The target is a DUF7478 domain-containing protein from Chondromyces crocatus: MCYSTCTTATDCVEANAPPLFDADNFACNQGRCENLGCKTTAECTATFGSQNFVCAQVPGSSYRACYETCTTAADCVEANAPPLFDADNFACNQGRCENLGCKTTAECTATFGSQNFVCEQVSGETYRACYQTCKAAADCVAPNAPSLFDADNYACDQGRCVETGCNTTAECTSTLKVQNVVCE

The starting design is a 69-residue minibinder: MEEVYVYALGRKYRAPYEKFIELLKFAIPMARILYSRDLKAYLVDSRDLGILYEIRAKMRVLGFEEVPN

Computed backbone of the complex, before any changes:
């Protein structure tokens, strides 16, 4: 995996970073940048220029996210959204939009125009994702993909495309165009 | 051609709808994607900074253009 490296949290901050991604939003933990998320709702509203956000802790996690506010799940979607992003794919939970993911494989195949997708639960989460199906890792990548995204960086795991991460730090730095990263 | 707006790392990008669909194939198993009616834009969220960098790199490969907020 490509990890951002640091000596202090300020090393995690890009030039001209938005309020949500400044030094207060990171910890330097054992030489690695940890994204803490938002501290306050004001960071969300300042970064996006919208008052329809709240900063809240992600359930079961120390991470805090900017949630779009809602009254109903219909508030979380646009009228012409892909099938994967209609009101049935969201919950308005305590006034916060939560993406539940796909409900059925048909939502994945309709959205992508391809029968080579399945809807499955992400391990350890309630979220469900569309996974591309495969017979080999080469099925998961585009021709002439950049070094971090080529066949050496994928596995066909139980018929599903799974990113296995980087092989070298050079893959991270060249593809991500970020200097303070290492492959581990 | 319809254009879609996407925020990643707190920055705004645009691309044709078809390129957004290509991005989703990569991003959906890796991150949470939300929509804001006020912004008329999708938002890519992950606690994993490395994943946000990967998604931005993929957006660049797909021809997304960074635009002012």
């Amino acid at each position: 995996m490509c990890y951002s490296t640091c000596t202090t949290a300020t090393d995690c901050v890009e030039a001209n970073a938005p309020p949500l991604f400044d030094a207060d939003n990171f910890a330097c933990n054992q030489g690695r940048c940890e994204n803490l998320g938002c501290k306050t709702t004001a960071e969300c509203t300042a970064t996006f220029g919208s008052q329809n956000f709240v900063c809240a802790q992600v359930p079961g996690s120390s991470y805090r996210a900017c949630y779009e506010t809602c009254t109903t799940a219909a508030d979380c979607v646009e009228a012409n959204a892909p099938p994967l992003f209609d009101a049935d794919n969201f919950a308005c939970n305590q006034g916060r939009c939560e993406n539940l993911g796909c409900k059925t494989t048909a939502e994945c195949t309709a959205t992508f125009g391809s029968q080579n997708f399945v809807c499955e639960q992400v391990s350890g989460e309630t979220y469900r994702a569309c996974y591309q199906t495969c017979k080999a890792a080469a099925d998961c990548v585009a021709p002439n993909a950049p070094s971090l995204f080529d066949a050496d960086n994928y596995a066909c795991d139980q018929g599903r495309c799974v990113e296995t991460g980087c092989n070298t730090t050079a893959e991270c730095t060249s593809t991500l165009k970020v200097q303070n990263v290492v492959c581990e | 051609m319809e254009e879609v707006y996407v925020y990643a790392l707190g920055r705004k990008y645009r691309a044709p709808y078809e390129k957004f669909i290509e991005l989703l194939k990569f991003a959906i198993p890796m991150a949470r994607i939300l929509y804001s009616r006020d912004l008329k834009a999708y938002l890519v969220d992950s606690r994993d900074l490395g994943i946000l960098y990967e998604i931005r790199a993929k957006m660049r490969v797909l021809g997304f253009e960074e635009v002012p907020n």

The binder's first helix lies against the target's Phe85, Phe112 and Phe117, and its second against Phe21, Phe149 and Leu176. Its strands and loops cover the target's Phe48 and Phe53 and make polar contacts with Tyr63, Glu68, Asp75 and Glu78. All structures and binding effects here come from computation, and none has been measured.

## Round 1: R47E

R47E is predicted to leave the binder's hold on the target about as it was. The loop arginine forms a salt bridge with the target's Glu34. Glutamate gives that up but still hydrogen-bonds to the target's Ser61 and rests on Tyr63, so the bridge seems dispensable. The starting design remains the parent sequence.

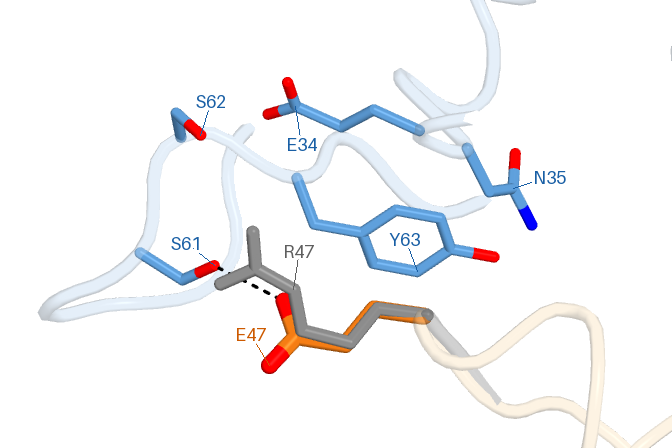
R47E beside the target's Glu34, Ser61 and Tyr63, with the old side chain gray, the new one orange and target residues blue. Here and below, any dashes link polar atoms that lie close in one sampled model; the text follows the consensus of the predictions, so the two can differ.

## Round 2: I33R, S36M, E54I

Applied to the parent sequence, I33R, S36M and E54I strongly disfavor predicted binding. The variant finds no reliable placement. In the parent, strand residues Ile33 and Ser36 respectively touch the target's Phe85 and hydrogen-bond to its Glu68, while helical Glu54 lies against the target's Leu148 and Leu176. Putting charge against a ring, or losing the hydroxyl, could be responsible.

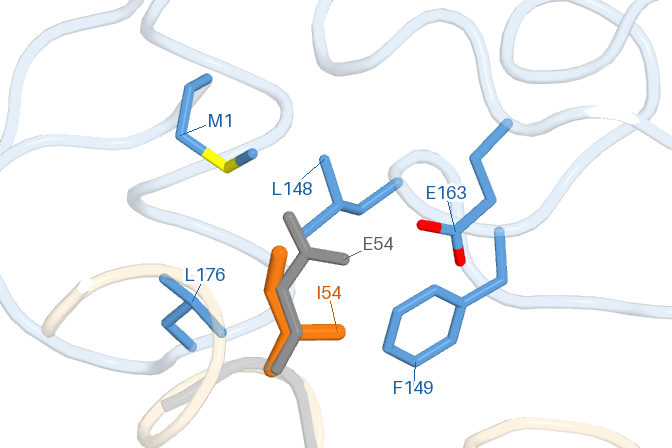
E54I near the target's Leu148, Phe149, Glu163 and Leu176.

## Round 3: Y7E, L39Q, E54D

Computationally, the binder carrying Y7E, L39Q and E54D binds far less favorably than the parent sequence, with no dependable docking. The parent's strand Tyr7 and loop Leu39 both cover the target's Phe48, and polar replacements probably suit that ring poorly. Aspartate also shortens binder position 54 while keeping its negative charge, so the blame cannot be divided.

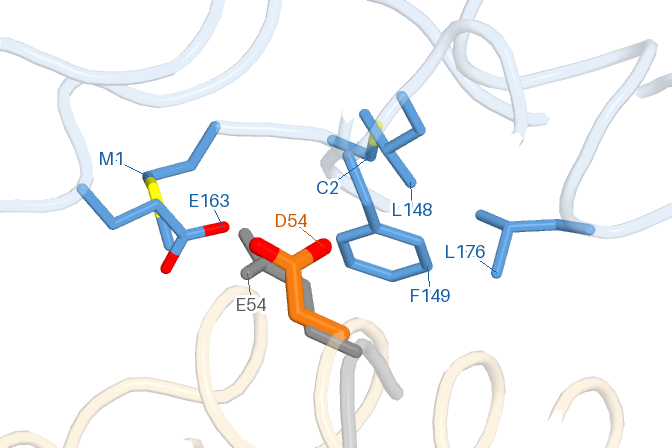
E54D with the target's Leu148, Phe149, Glu163 and Leu176.

## Round 4: G10L, S36F, R56L

G10L, S36F and R56L make predicted binding much weaker, and the complex cannot be modelled with confidence. The binder's loop Gly10 only grazes the target's Pro18, Phe21 and Thr47, yet there may be no room for leucine. The other mutations remove the groups that bond to the target's Glu68 and Glu14.

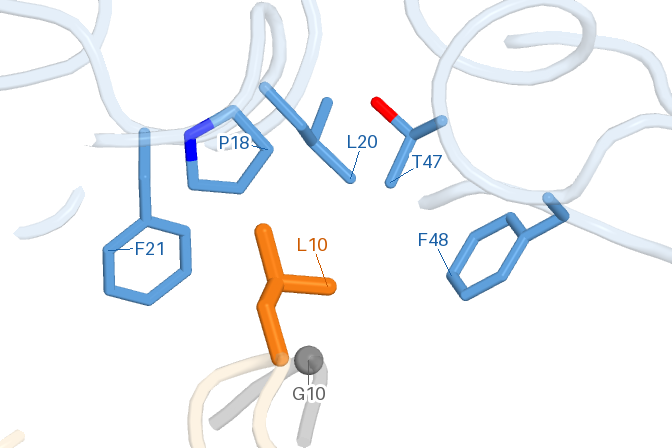
G10L among the target's Pro18, Phe21, Thr47 and Phe48.

## Round 5: L34F

The L34F variant's computed binding underperforms that of the parent sequence. The strand leucine sits lightly against the target's Cys66, Phe90, Cys97 and Asn99. With phenylalanine the binder docks differently, and the ring meets the target's Tyr154 and Glu163 instead. I infer that the original site cannot comfortably take it.

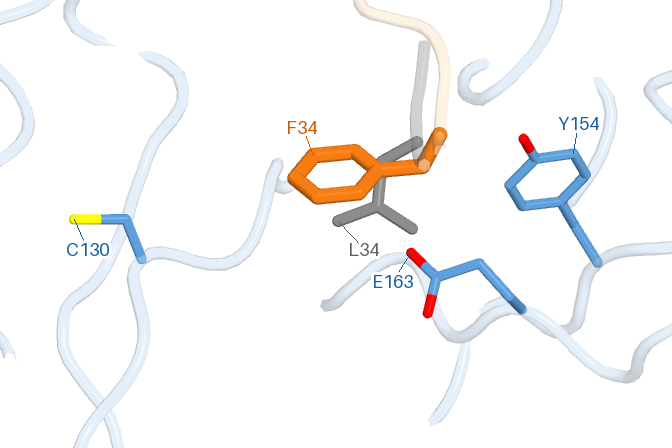
L34F with the target's Cys130, Tyr154 and Glu163, the old binder superimposed on the new pose.

## Round 6: E2R

E2R tightens the binder's predicted hold on the target. Glu2, in the N-terminal loop, has no lasting contact, whereas arginine forms a salt bridge with the target's Glu78 and a hydrogen bond to the Asn80 backbone. The binder's Tyr42 also settles against Glu78. A long, positive side chain appears to suit this acidic edge, and the variant becomes the parent sequence.

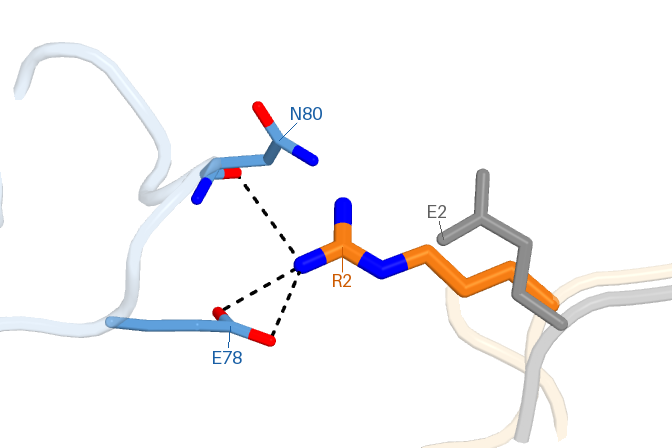
E2R with the target's Glu78 and Asn80.

## Round 7: D38N, R56F, V61W

Applied to the new parent, D38N, R56F and V61W are predicted to disfavor binding heavily. No trustworthy pose emerges. The parent's loop Asp38 hydrogen-bonds to the target's Ser50, while on the second helix Arg56 pairs with the target's Glu14 and Val61 touches its Pro146. Two bulky rings and a forfeited salt bridge are plausible causes.

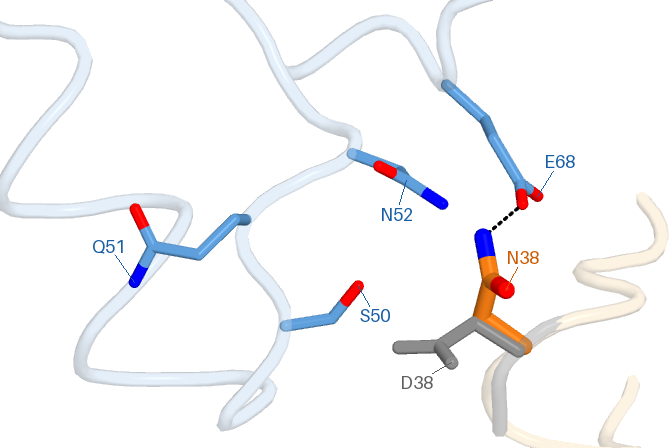
D38N near the target's Ser50, Gln51, Asn52 and Glu68.

## Round 8: I21V, R32M, A57V

Computationally, the binder carrying I21V, R32M and A57V binds less favorably than the parent sequence. Both helical valines keep their predecessors' target partners: Phe112 for position 21, and Phe149, Thr175 and Leu176 for 57. Strand Met32, however, loses arginine's salt bridge to the target's Glu125 and its contact with Tyr127. That is the likeliest cost, though the binder's Arg60 also leaves the target's Lys177.

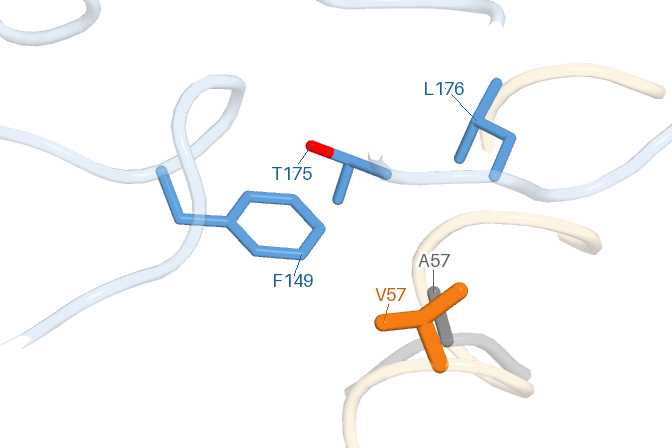
A57V against the target's Phe149, Thr175 and Leu176.

## Round 9: R2P, D45L, R47I

R2P, D45L and R47I weaken predicted binding. Proline surrenders the binder's links from position 2 to the target's Glu78 and Asn80. At the end of the fourth strand, Leu45 loses aspartate's hydrogen bond to the target's Tyr63. Neighboring Ile47 still touches that ring but cannot bond to Ser61. Each mutation removes polar contacts, so all may contribute.

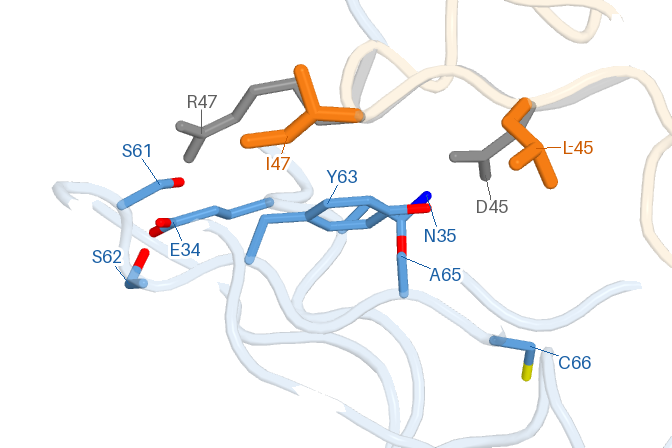
R47I and D45L around the target's Ser61, Tyr63 and Cys66.

## Round 10: L34I, D38P, D45E

The modelled binding of the L34I, D38P and D45E variant parallels that of the parent sequence, which stays. Ile34 sits more firmly on the target's Phe90, Pro38 trades the hydrogen bond to Ser50 for contact with the target's Asn52, and Glu45 preserves the bond to its Tyr63. Either each mutation is tolerated or their effects cancel.

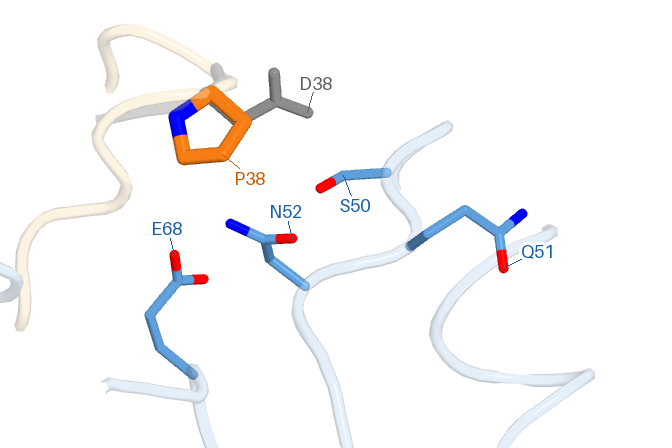
D38P beside the target's Ser50, Gln51 and Asn52.

## Round 11: R37K, Y42V, R47F

R37K, Y42V and R47F loosen the predicted hold. Loop Lys37 reaches the target's Glu68 and Val77 but abandons arginine's salt bridge with Asp75. Strand Val42 loses tyrosine's contacts with the target's Glu78 and Phe85, and Phe47 keeps the target's Tyr63 but not Ser61. The binder's Arg2 also lets go of Glu78, suggesting that these acidic contacts support one another.

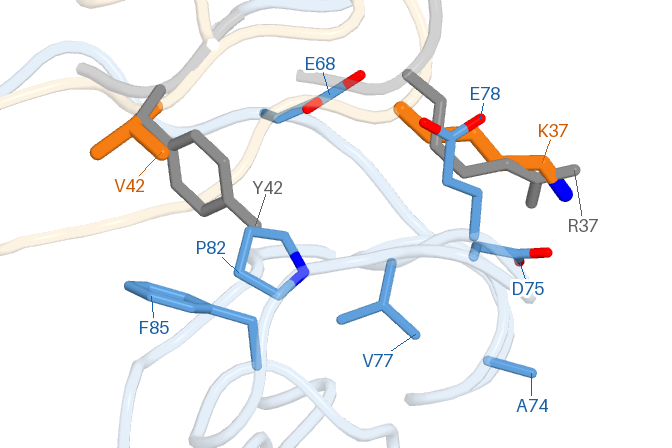
R37K and Y42V with the target's Glu68, Asp75, Val77, Glu78 and Phe85.

## Round 12: L9D, F26L, L52V

Applied to the parent sequence, L9D, F26L and L52V sharply disfavor computed binding. Loop Leu9 and helical Leu52 both cover the target's Phe21. Asp9 instead sits near the target's like-charged Glu14, and Val52 makes no stable contact. On the first helix, Leu26 merely brushes the target's Phe149, where phenylalanine sat firmly. Lost nonpolar burial and added repulsion probably compound each other.

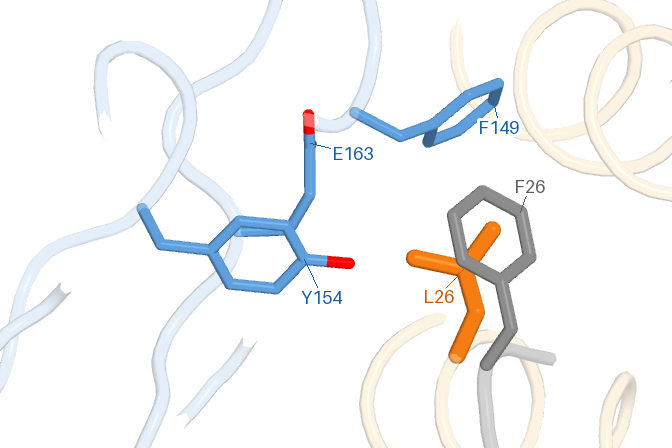
F26L near the target's Phe149, Tyr154 and Glu163.

## Round 13: K25A, I28V, R47E

Computationally, the binder carrying K25A, I28V and R47E binds more favorably than the parent sequence, and replaces it. On the first helix, Ala25 keeps lysine's contacts with the target's Phe112 and Phe117. Val28 retains the target's Leu84, Ala129 and a backbone bond to Tyr127, but loses Phe85 and Cys130. Glu47 keeps the target's Ser61 and Tyr63.

Elsewhere, the binder's Tyr35 gains the target's Cys76, and its Arg11 loses the bridge to Glu14. Since R47E was neutral earlier, I suspect the smaller, uncharged helix face fits better, but the contacts alone do not explain the gain.

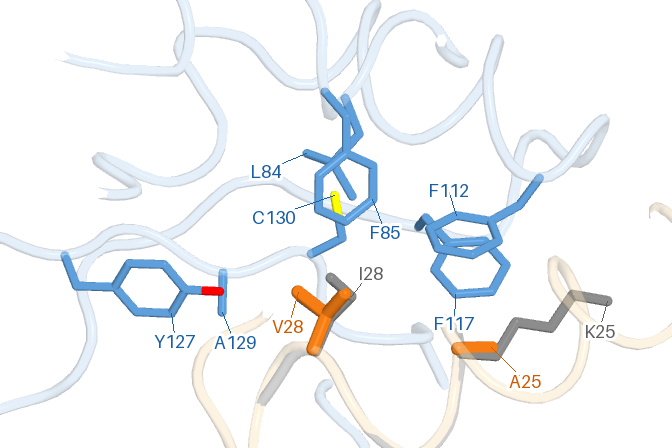
I28V and K25A with the target's Leu84, Phe85, Phe112, Phe117, Tyr127 and Ala129.

## Round 14: G50M

G50M makes predicted binding essentially no different, and is not kept. Gly50, in the second helix, just reaches the target's Cys2. Methionine spreads across Cys2, Tyr3 and Ser4, but the binder's Glu54 loses the target's Leu148, perhaps offsetting the added surface.

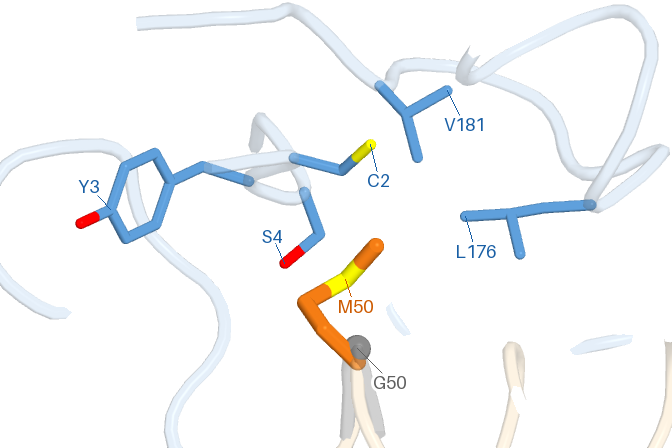
G50M beside the target's Cys2, Tyr3 and Ser4.

## Round 15: I33V

The I33V variant's computed binding matches that of the parent sequence, which again stays. Valine is also beta-branched and well suited to a strand, and it keeps both the contact with the target's Phe85 and the backbone hydrogen bond to Asn99. The extra methyl group seems unnecessary.

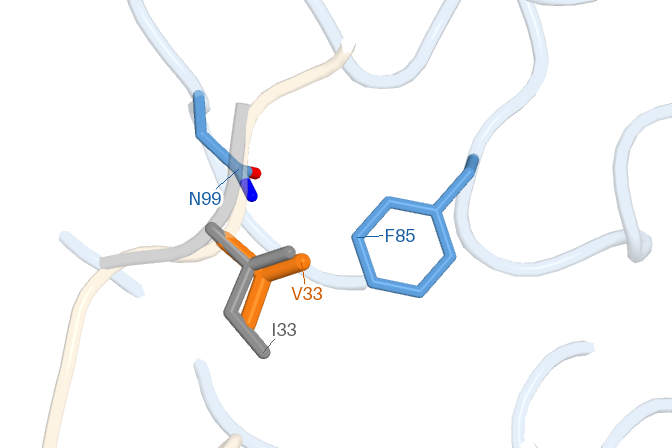
I33V with the target's Phe85 and Asn99.

## Round 16: G10A, Y17F, A25H

G10A, Y17F and A25H leave the predicted hold far looser, with no convincing pose. The parent's helical Tyr17 only skims the target's Pro82. Histidine may crowd the target's Phe112 and Phe117, and the binder's loop may need glycine's flexibility. Both Gly10 replacements come with large losses, but neither is tested alone.

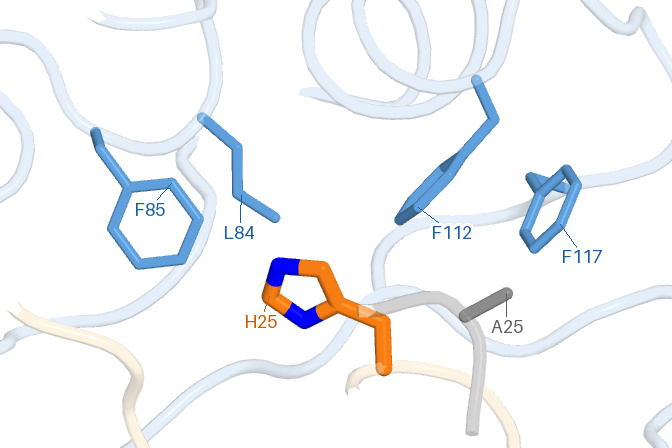
A25H near the target's Phe112 and Phe117, the variant superimposed on the earlier design's pose.

## Round 17: Y35R, A57S, N69D

Applied to the parent sequence, Y35R, A57S and N69D greatly disfavor predicted binding. Strand Arg35 forms a salt bridge with the target's Glu78 but loses tyrosine's contacts with Cys76 and Val77. The binder's Arg2 loses its own bridge to Glu78, so the arginines may compete. Ser57 adds a hydrogen bond to the target's Thr175 backbone, in largely nonpolar surroundings, while terminal Asp69 loses one to the Thr47 backbone.

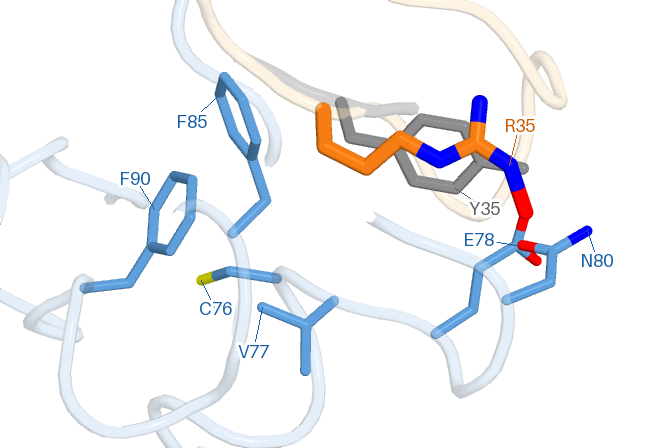
Y35R with the target's Cys76, Val77 and Glu78.

## What the predictions favor

The best design is that of round 13, carrying E2R, K25A, I28V and R47E. It is predicted to bind far better than the start, with a confidently modelled interface.

Its sequence is: MREVYVYALGRKYRAPYEKFIELLAFAVPMARILYSRDLKAYLVDSEDLGILYEIRAKMRVLGFEEVPN

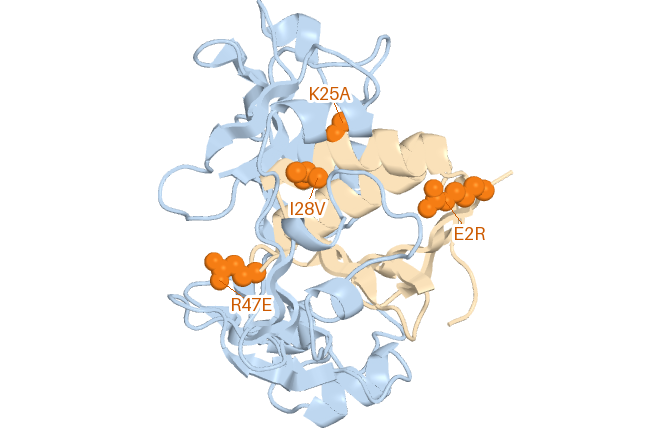
The final complex, with the target pale blue, the binder pale orange and side chains that differ from the start as orange spheres.

The predictions favor nonpolar cover for the target's exposed rings: binder Tyr7, Leu39 and Leu43 on Phe48, Leu9 and Leu52 on Phe21, and Phe26 on Phe149. Small side chains at binder positions 25 and 28 appear to suit the patch around the target's Leu84 and Phe112. Position 33 accepts isoleucine or valine, and 34 a branched aliphatic residue.

Around these patches, the models favor binder arginines at 2, 32, 37 and 56, facing the target's Glu78, Glu125, Asp75 and Glu14. Binder tyrosines at 35 and 42 flank Glu78, and hydrogen-bonding side chains at 36, 45 and 47 meet the target's Glu68, Tyr63 and Ser61. Position 47 can carry either charge.

They argue against a ring at binder position 34 and, less certainly because those mutations come in groups, against replacing Gly10, making the nonpolar cover polar, or bringing another arginine to the target's Glu78. Extra contact alone, as at binder position 50, brings no predicted gain.